Mutating a nanobody against DndE

The starting design is a 121-residue nanobody (VHH) with no well-defined position on its target, the DNA sulfur modification protein DndE. All structures and effects on binding described here are computed rather than measured, and may be mistaken.

Target sequence: MKLQRLRVCEEVDLRLRTLKARTGLTPNLLCRLGFCLSLNDPTPPDPDQYPEDSQREINRYTLTGPWDSLFVALLKERCYQDGFGEDELDSHFRAHVNRGVLILYKQVRELEDLARLV

Starting nanobody: EVQLVESGGGLVQPGGSLRLSCAASGFSIAIGSFIGWVRRAPGKGEELVAYLLLSSGRTDYADSVKGRFTISADISKNTAYLQMNSLRVEDTAVYYCAKGEGILSLFKFHWGQGTLVTVSS

Folding the sequences together gives this model.
């Protein structure tokens, strides 16, 4: 995977601001949680739904923190299961981050709701 | 109740070996996305030391331990292991087992008591 940074789509940027207000968590941690939720969703995300049209840039290594190698490995396994090749990893990383934030937004109204996430 | 219990830590001299165990109860170690070992050393944050992906059987290691540490699992005993060879002073840390039903368990699974490994002459 060659991606080192990504811009989220405009809707996801808005939802990250709302989630920060609800939870006090940073956008990087919210993206990390969202990425995990998206990997658990049985439906593959569509990268074309998430253009890089906001001003919010997320650094991959800040998002993944000490877990980067695991996150990349889990993404590779998910893409393999979904029928996508390694040349599509970067676009699917972005897609899972964006879709994951939208999933998180629908499930979390306050910090305590994180205890109920699967 | 879902539990992970780490054991096998102790005091060992540089160049020595230890084998850590992670006994699981209340669930099968074979189900989920991964098994991993994380350590927390004084003055450092969390470090993912090793992981085993359950779907593929693939393993990988932090560069700091590659070639010295080996992760494995024994499904019949519902236990994961970390074999630590050629130990160094910088390997001194509390070691925690991590088990993912999905990646979210990195934020929700307890780190337990951990098992202390001290490498000192």
């Amino acid at each position: 995977m060659k991606l080192q940074r990504l811009r989220v789509c405009e809707e996801v940027d808005l939802r990250l601001r709302t989630l920060k207000a609800r939870t006090g968590l940073t956008p990087n941690l919210l993206c990390r949680l969202g990425f995990c939720l998206s990997l658990n969703d049985p439906t593959p995300p569509d990268p074309d739904q998430y253009p890089e049209d906001s001003q919010r840039e997320i650094n991959r290594y800040t998002l993944t923190g000490p877990w980067d190698s695991l996150f990349v490995a889990l993404l590779k396994e998910r893409c393999y299961q979904d029928g996508f090749g390694e040349d599509e990893l970067d676009s699917h990383f972005r897609a899972h981050v964006n879709r994951g934030v939208l999933i998180l937004y629908k499930q979390v109204r306050e910090l305590e709701d994180l205890a109920r996430l699967v | 109740e879902v539990q992970l219990v780490e054991s096998g830590g102790g005091l060992v001299q540089p160049g020595g070996s230890l084998r850590l165990s992670c006994a699981a109860s209340g669930f099968s170690i074979a189900i989920g996305s991964f098994i991993g070992w994380v350590r927390r050393a004084p003055g450092k944050g969390e470090e993912l030391v090793a992981y085993l992906l359950l779907s593929s059987g693939r393993t990988d290691y932090a560069d700091s331990v590659k070639g010295r540490f080996t992760i494995s699992a024994d499904i019949s005993k519902n236990t994961a292991y970390l074999q630590m060879n050629s130990l160094r002073v910088e390997d001194t840390a509390v070691y925690y087992c991590a088990k993912g039903e999905g990646i979210l368990s990195l934020f929700k699974f307890h780190w337990g008591q951990g098992t202390l490994v001290t490498v000192s002459s």

Residues are numbered sequentially along each chain, not by an antibody scheme. Every mutation is in the binder, in loop CDR1, CDR2 or CDR3. Each candidate is made from the running best, initially the starting design, and compared with it.

1. F34S, in CDR1, is predicted to diminish binding. A large aromatic side chain gives way to a small polar one, which may remove useful hydrophobic surface. Neither design settles into a reliable pose, however, so no contact can confirm this. The starting design remains the running best.

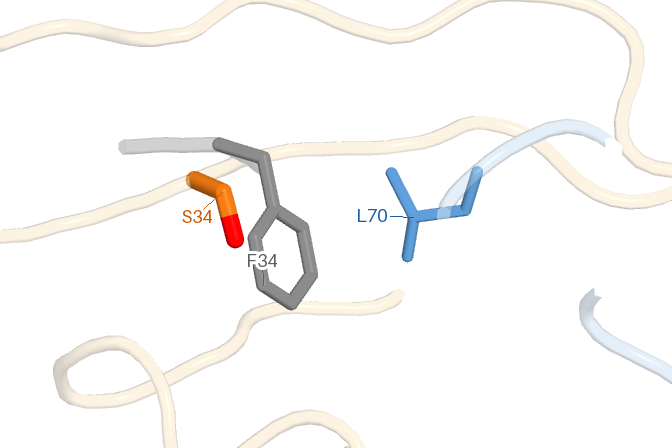
F34S beside target L70, with the old side chain gray, the new one orange and the target blue, as in all the close-ups. Throughout, dashed lines are the polar contacts of just the one model drawn; only those that persist from model to model count as bonds in the text.

2. With F34M in CDR1, R58K in CDR2 and K108F in CDR3, predicted affinity decreases. Methionine keeps position 34 hydrophobic and lysine keeps position 58 positive, while position 108 trades a charge for a ring. The binder still lacks a clear placement, leaving the loss unexplained, and the mutations are dropped.

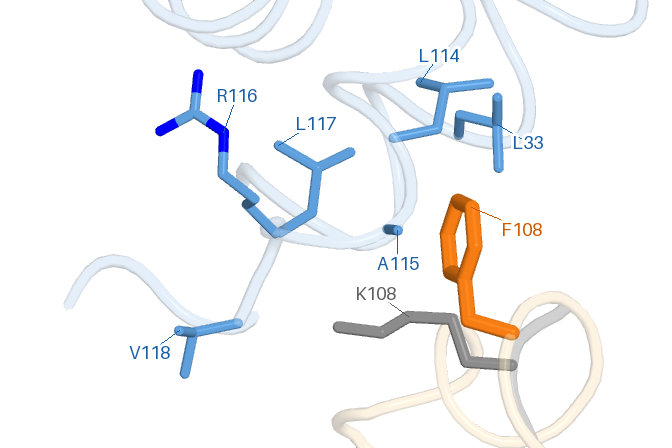
K108F with target L33 and the stretch from L114 to V118.

3. S33N and F34D in CDR1, together with L53Q in CDR2, are predicted to diminish binding. Two hydrophobic side chains become charged or polar, plausibly making them costlier to bury. There are no dependable contacts before or after to test that idea, and the starting design stays.

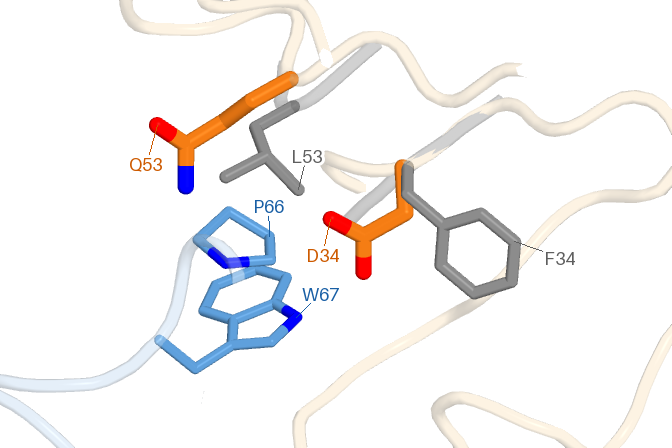
L53Q and F34D near target P66 and W67, with the old binder laid onto the new pose.

4. K108T, alone in CDR3, increases predicted affinity. The binder now takes up a defined pose, yet its T108 makes no consistent contact with the target. The benefit may be indirect: replacing a long, positive side chain with a short, neutral one could ease repulsion or alter the loop's shape. This candidate becomes the running best.

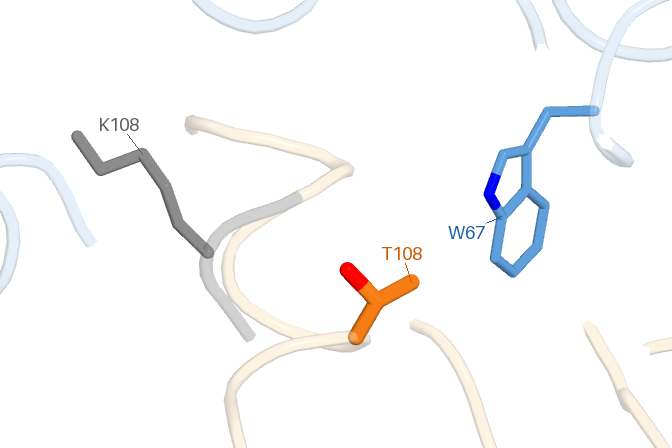
K108T and target W67, with the old binder laid onto the new pose.

5. Combining I31F, R58F and F107L, one in each loop, sharply decreases predicted affinity. None of the original residues touches the target consistently, and the candidate loses its defined pose. No particular lost contact accounts for the drop, so the blame cannot be assigned. The running best still carries only K108T.

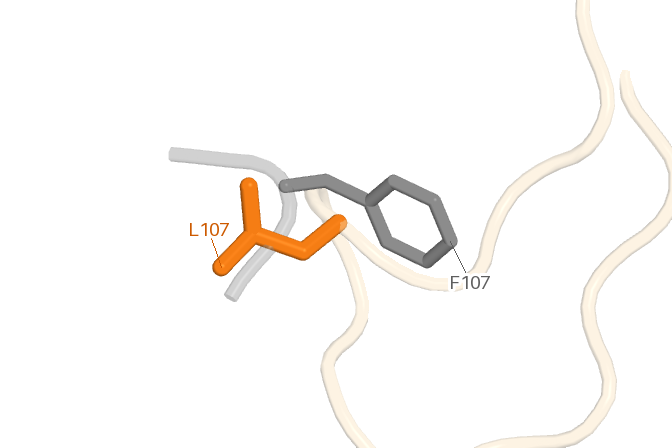
F107L, with no target residue close enough to be drawn.

6. I31F, I103P and F107L together are predicted to diminish binding. Beforehand, binder I103 only grazes target C36, and the other two positions have no stable partner; afterward, the placement is uncertain. Proline restricts the backbone and could reshape CDR3, but its effect cannot be separated from the others here. The set is discarded.

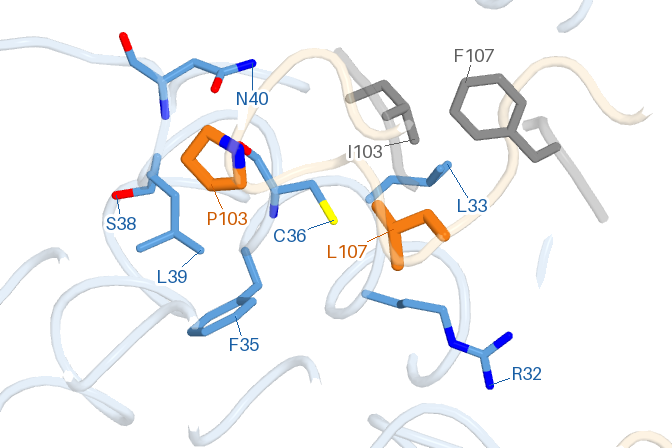
I103P and F107L laid onto the earlier pose, near target R32, L33, C36, L39 and N40.

7. Predicted affinity decreases with S33Y, I103F and L104M. In the running best, binder S33 brushes target L74, while binder I103 lightly touches target C36 and binder L104 packs against it. The candidate has no reliable pose. Two bulkier rings and a more flexible methionine may fit poorly against these helices, and none is kept.

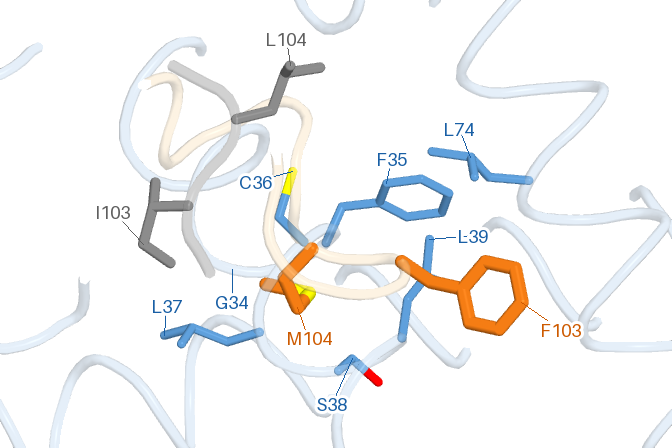
I103F and L104M laid onto the earlier pose, around target C36, L37, L39 and L74.

8. Y51R and R58S in CDR2, with L106Y in CDR3, are predicted to diminish binding greatly. Of the three original residues, only Y51 has steady contacts, resting on target L70 and A73. A charged arginine probably suits that nonpolar patch badly, though the other mutations may contribute. The defined pose is lost, and the running best is unchanged.

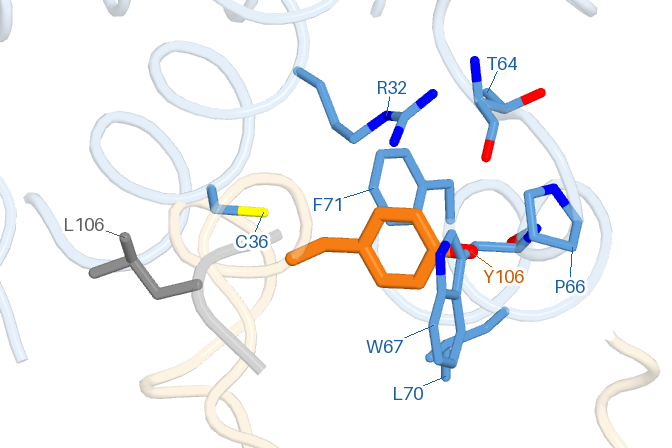
L106Y laid onto the earlier pose, near target R32, C36, W67, L70 and F71.

9. The pair I31F and I103P is predicted to boost binding. The pose shifts, and binder position 31, previously without a steady partner, packs its new ring against target L39, E77 and R78. Even charged residues offer carbon segments for such packing. Binder position 103 goes from grazing target C36 to lying against C36, L39 and N40, and binder L106 gains target L70 and F71. Candidate 6 differs only by also having F107L, so that mutation appears harmful in this setting. Both mutations join K108T in the running best.

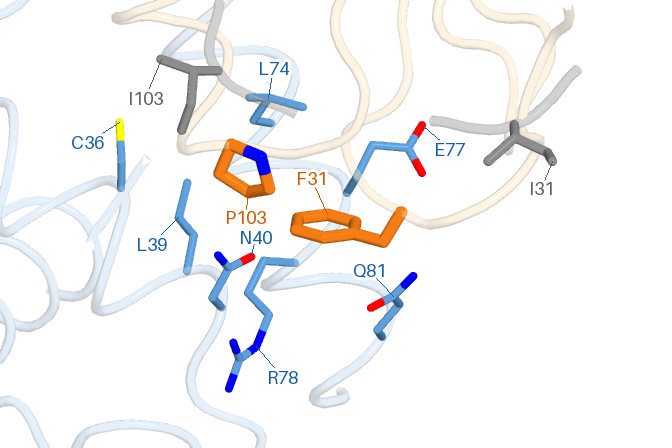
I103P and I31F with target C36, L39, N40, E77 and R78, the old binder laid onto the new pose.

10. With E101D and F107L in CDR3, predicted affinity decreases steeply. Binder E101 has no lasting contact, but binder F107 now rests on target R32 and L33, and the candidate cannot be placed reliably. Losing the ring may loosen that packing, in keeping with candidate 6, although the shorter aspartate could also disturb the loop. Neither mutation is kept.

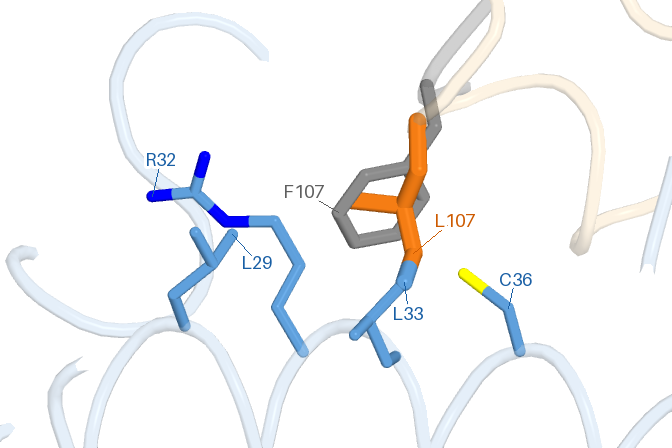
F107L beside target L29, R32, L33 and C36.

11. The single mutation L106P is predicted to diminish binding severely. Binder L106 spans two target helices, touching C36 on one and L70, F71 and L74 on the other. With proline there, no clear pose remains. Proline has less reach and constrains the backbone, so it probably cannot fill this hydrophobic site. Leucine stays.

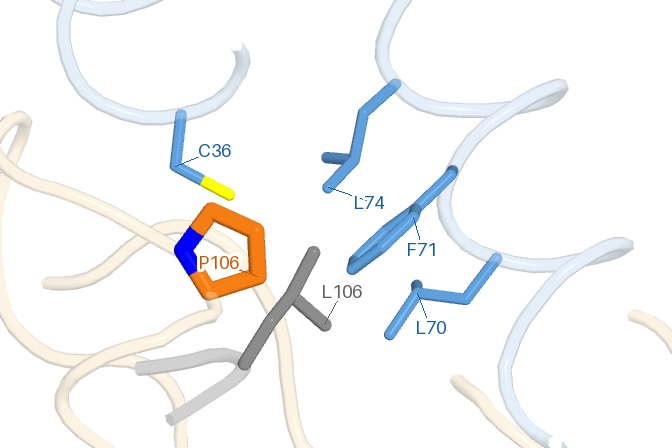
L106P among target C36, L70, F71 and L74.

12. F31E and G32I, neighbors in CDR1, bring a large decrease in predicted affinity. Before the change, binder F31 lies against target L39, E77 and R78, and binder G32 just reaches target L74; after it, the pose is undefined. Glutamate removes the ring and may repel target E77, while isoleucine may crowd a spot suited to glycine. Both are dropped.

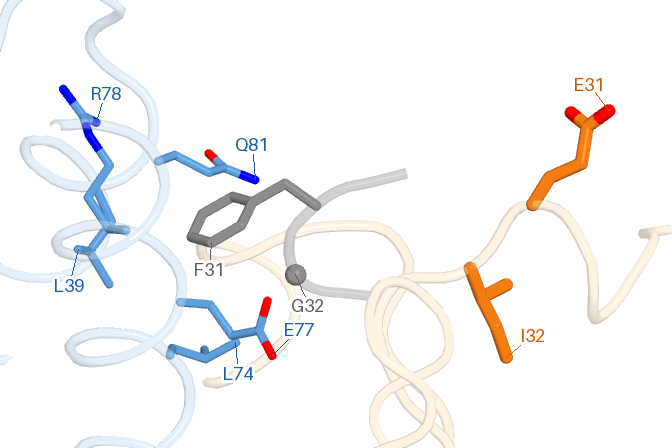
F31E and G32I laid onto the earlier pose, near target L39, L74, E77, R78 and Q81.

13. S55G in CDR2, with F107L and F109P in CDR3, is predicted to boost binding greatly. Binder position 55 gives up a faint contact with target E77. Binder L107 keeps the packing on target R32 and L33 and adds C36. Binder P109 meets target W67 as the phenylalanine did, and binder F34 now reaches that tryptophan too. Since F107L has previously appeared only in losing candidates, the new proline or glycine may adjust the loops so that leucine fits, but no mutation can be credited alone. All three enter the running best.

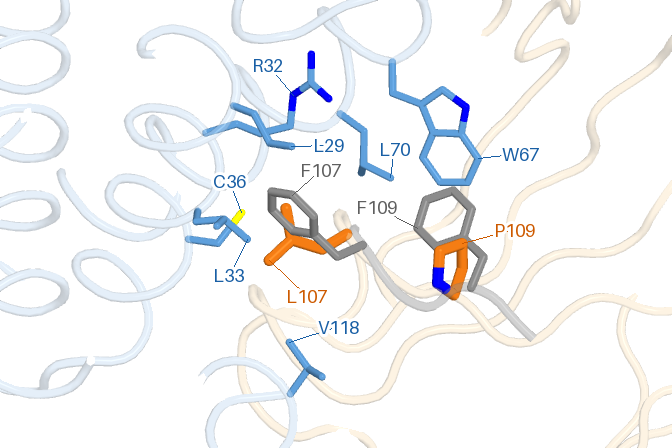
F107L and F109P with target R32, L33, C36, W67 and L70.

14. Predicted affinity decreases sharply with G32W and F34K. Binder G32 sits at the edge of target L74, and binder F34 covers target W67 and L70; the candidate has no settled placement. Tryptophan may be too large for the first site, and lysine would bring a charge into the hydrophobic second. The running best stands.

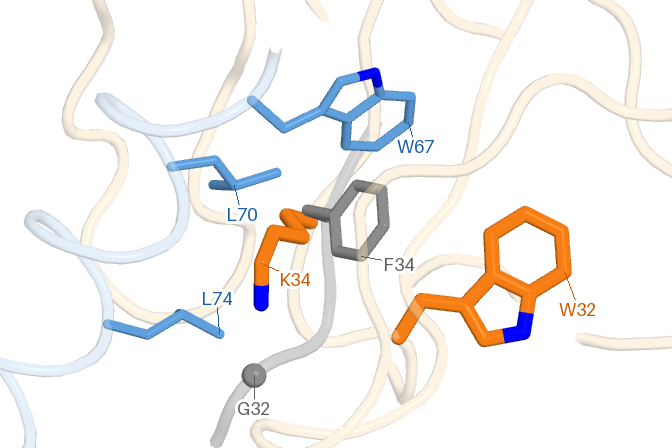
F34K and G32W laid onto the earlier pose, beside target W67, L70 and L74.

15. R58G paired with L107E is predicted to diminish binding substantially. In the running best, binder R58 forms a salt bridge with target E77, which glycine cannot make. Binder L107 packs against target R32, L33 and C36, and although glutamate might pair with the arginine, it probably suits the other two poorly. Either change could explain the loss of a defined pose, and neither is retained.

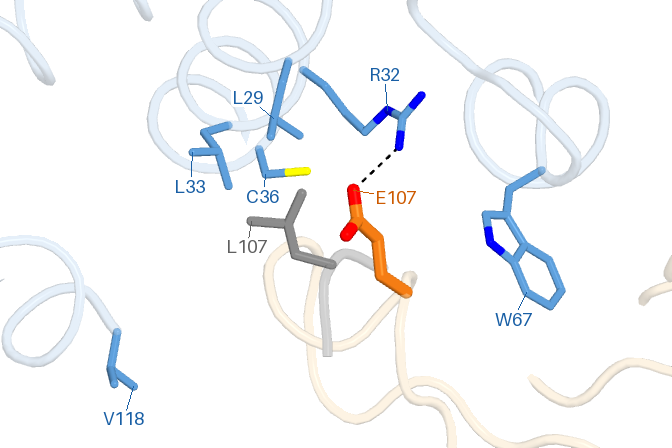
L107E near target L29, R32, L33, C36 and W67.

16. G32L, P103W and L106V together greatly decrease predicted affinity. The candidate keeps a defined pose and even adds contacts: binder L32 packs against target L39 and L74, while binder W103 trades target L39 for C36 and hydrogen-bonds to target N40. However, the shorter binder V106 holds target L70 and F71 but loses C36 and L74. Binder F31 also loses target L39, and binder L104 loses target C36. The added bulk seems to displace existing packing, so new contacts need not mean a better fit. The set is discarded.

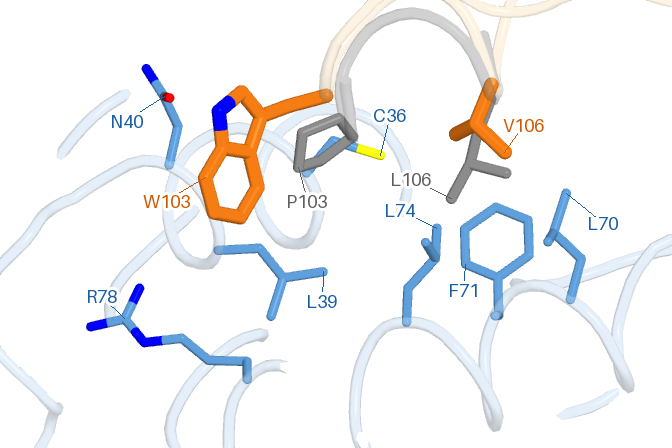
P103W and L106V with target C36, L39, N40, L70, F71 and L74.

17. F31I, P103I and L107F restore three starting residues and are predicted to diminish binding greatly. The residues they replace all pack against the target: position 31 on target L39, E77 and R78, position 103 on target L39 and N40, and position 107 on target R32, L33 and C36. Without them the pose becomes uncertain, suggesting that they matter as a group even with G55, T108 and P109 present in the binder. The reversions are dropped.

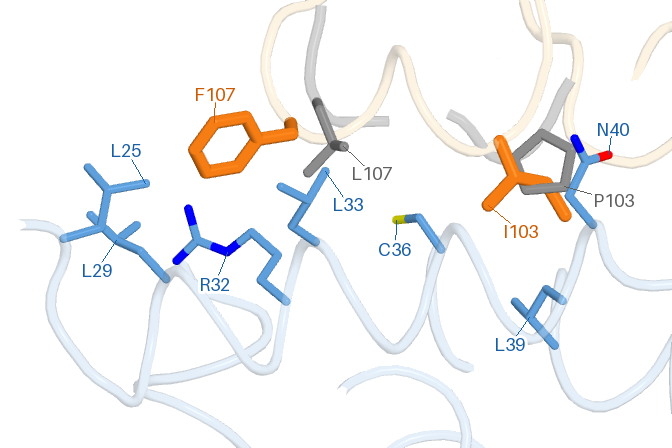
P103I and L107F near target R32, L33, C36, L39 and N40.

The best design overall is candidate 13, carrying I31F, S55G, I103P, F107L, K108T and F109P. Its predicted affinity is far higher than that of the starting design, and its interface is modelled with confidence.

Final nanobody: EVQLVESGGGLVQPGGSLRLSCAASGFSIAFGSFIGWVRRAPGKGEELVAYLLLGSGRTDYADSVKGRFTISADISKNTAYLQMNSLRVEDTAVYYCAKGEGPLSLLTPHWGQGTLVTVSS

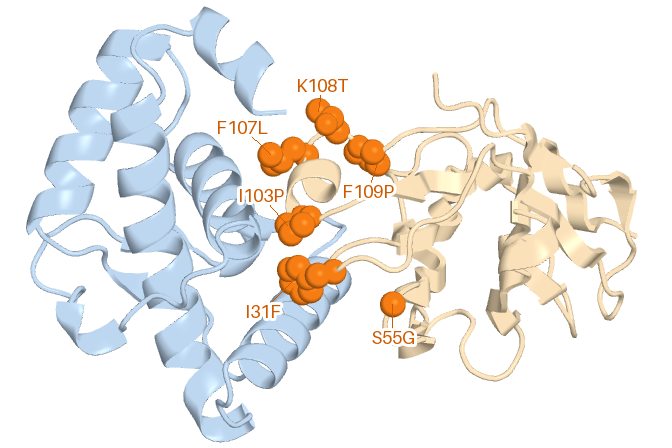
The whole final complex, with the target pale blue, the binder pale orange and side chains that differ from the start as orange spheres.

The predictions favor a binder that lays hydrophobic side chains across two target helices, one bearing R32 to N40 and the other S69 to R78. Leucine at binder position 106 and phenylalanine at 31 each bridge the two. Binder P103, L104 and L107 follow the first helix, while binder Y51 and L53 cover the second. Leucine at 107 is favored only in the design that also has G55 and P109.

Two target residues draw clusters of partners. Target W67, in a loop, is surrounded by binder F34, A98 and P109 and by framework residues V38, L48, W111 and E46, the last also supplying a hydrogen bond. Target E77 takes a salt bridge from binder R58 and a hydrogen bond from binder S56, suggesting a place for a positive charge and a small polar donor.

The predictions also favor threonine over lysine at binder position 108, and disfavor serine at 34 and proline at 106. Less directly, because the mutations come in groups, they argue against charges at binder packing positions 31, 34, 51 and 107, against bulk at 32 and large rings at 103, and against shortening the leucine at 106.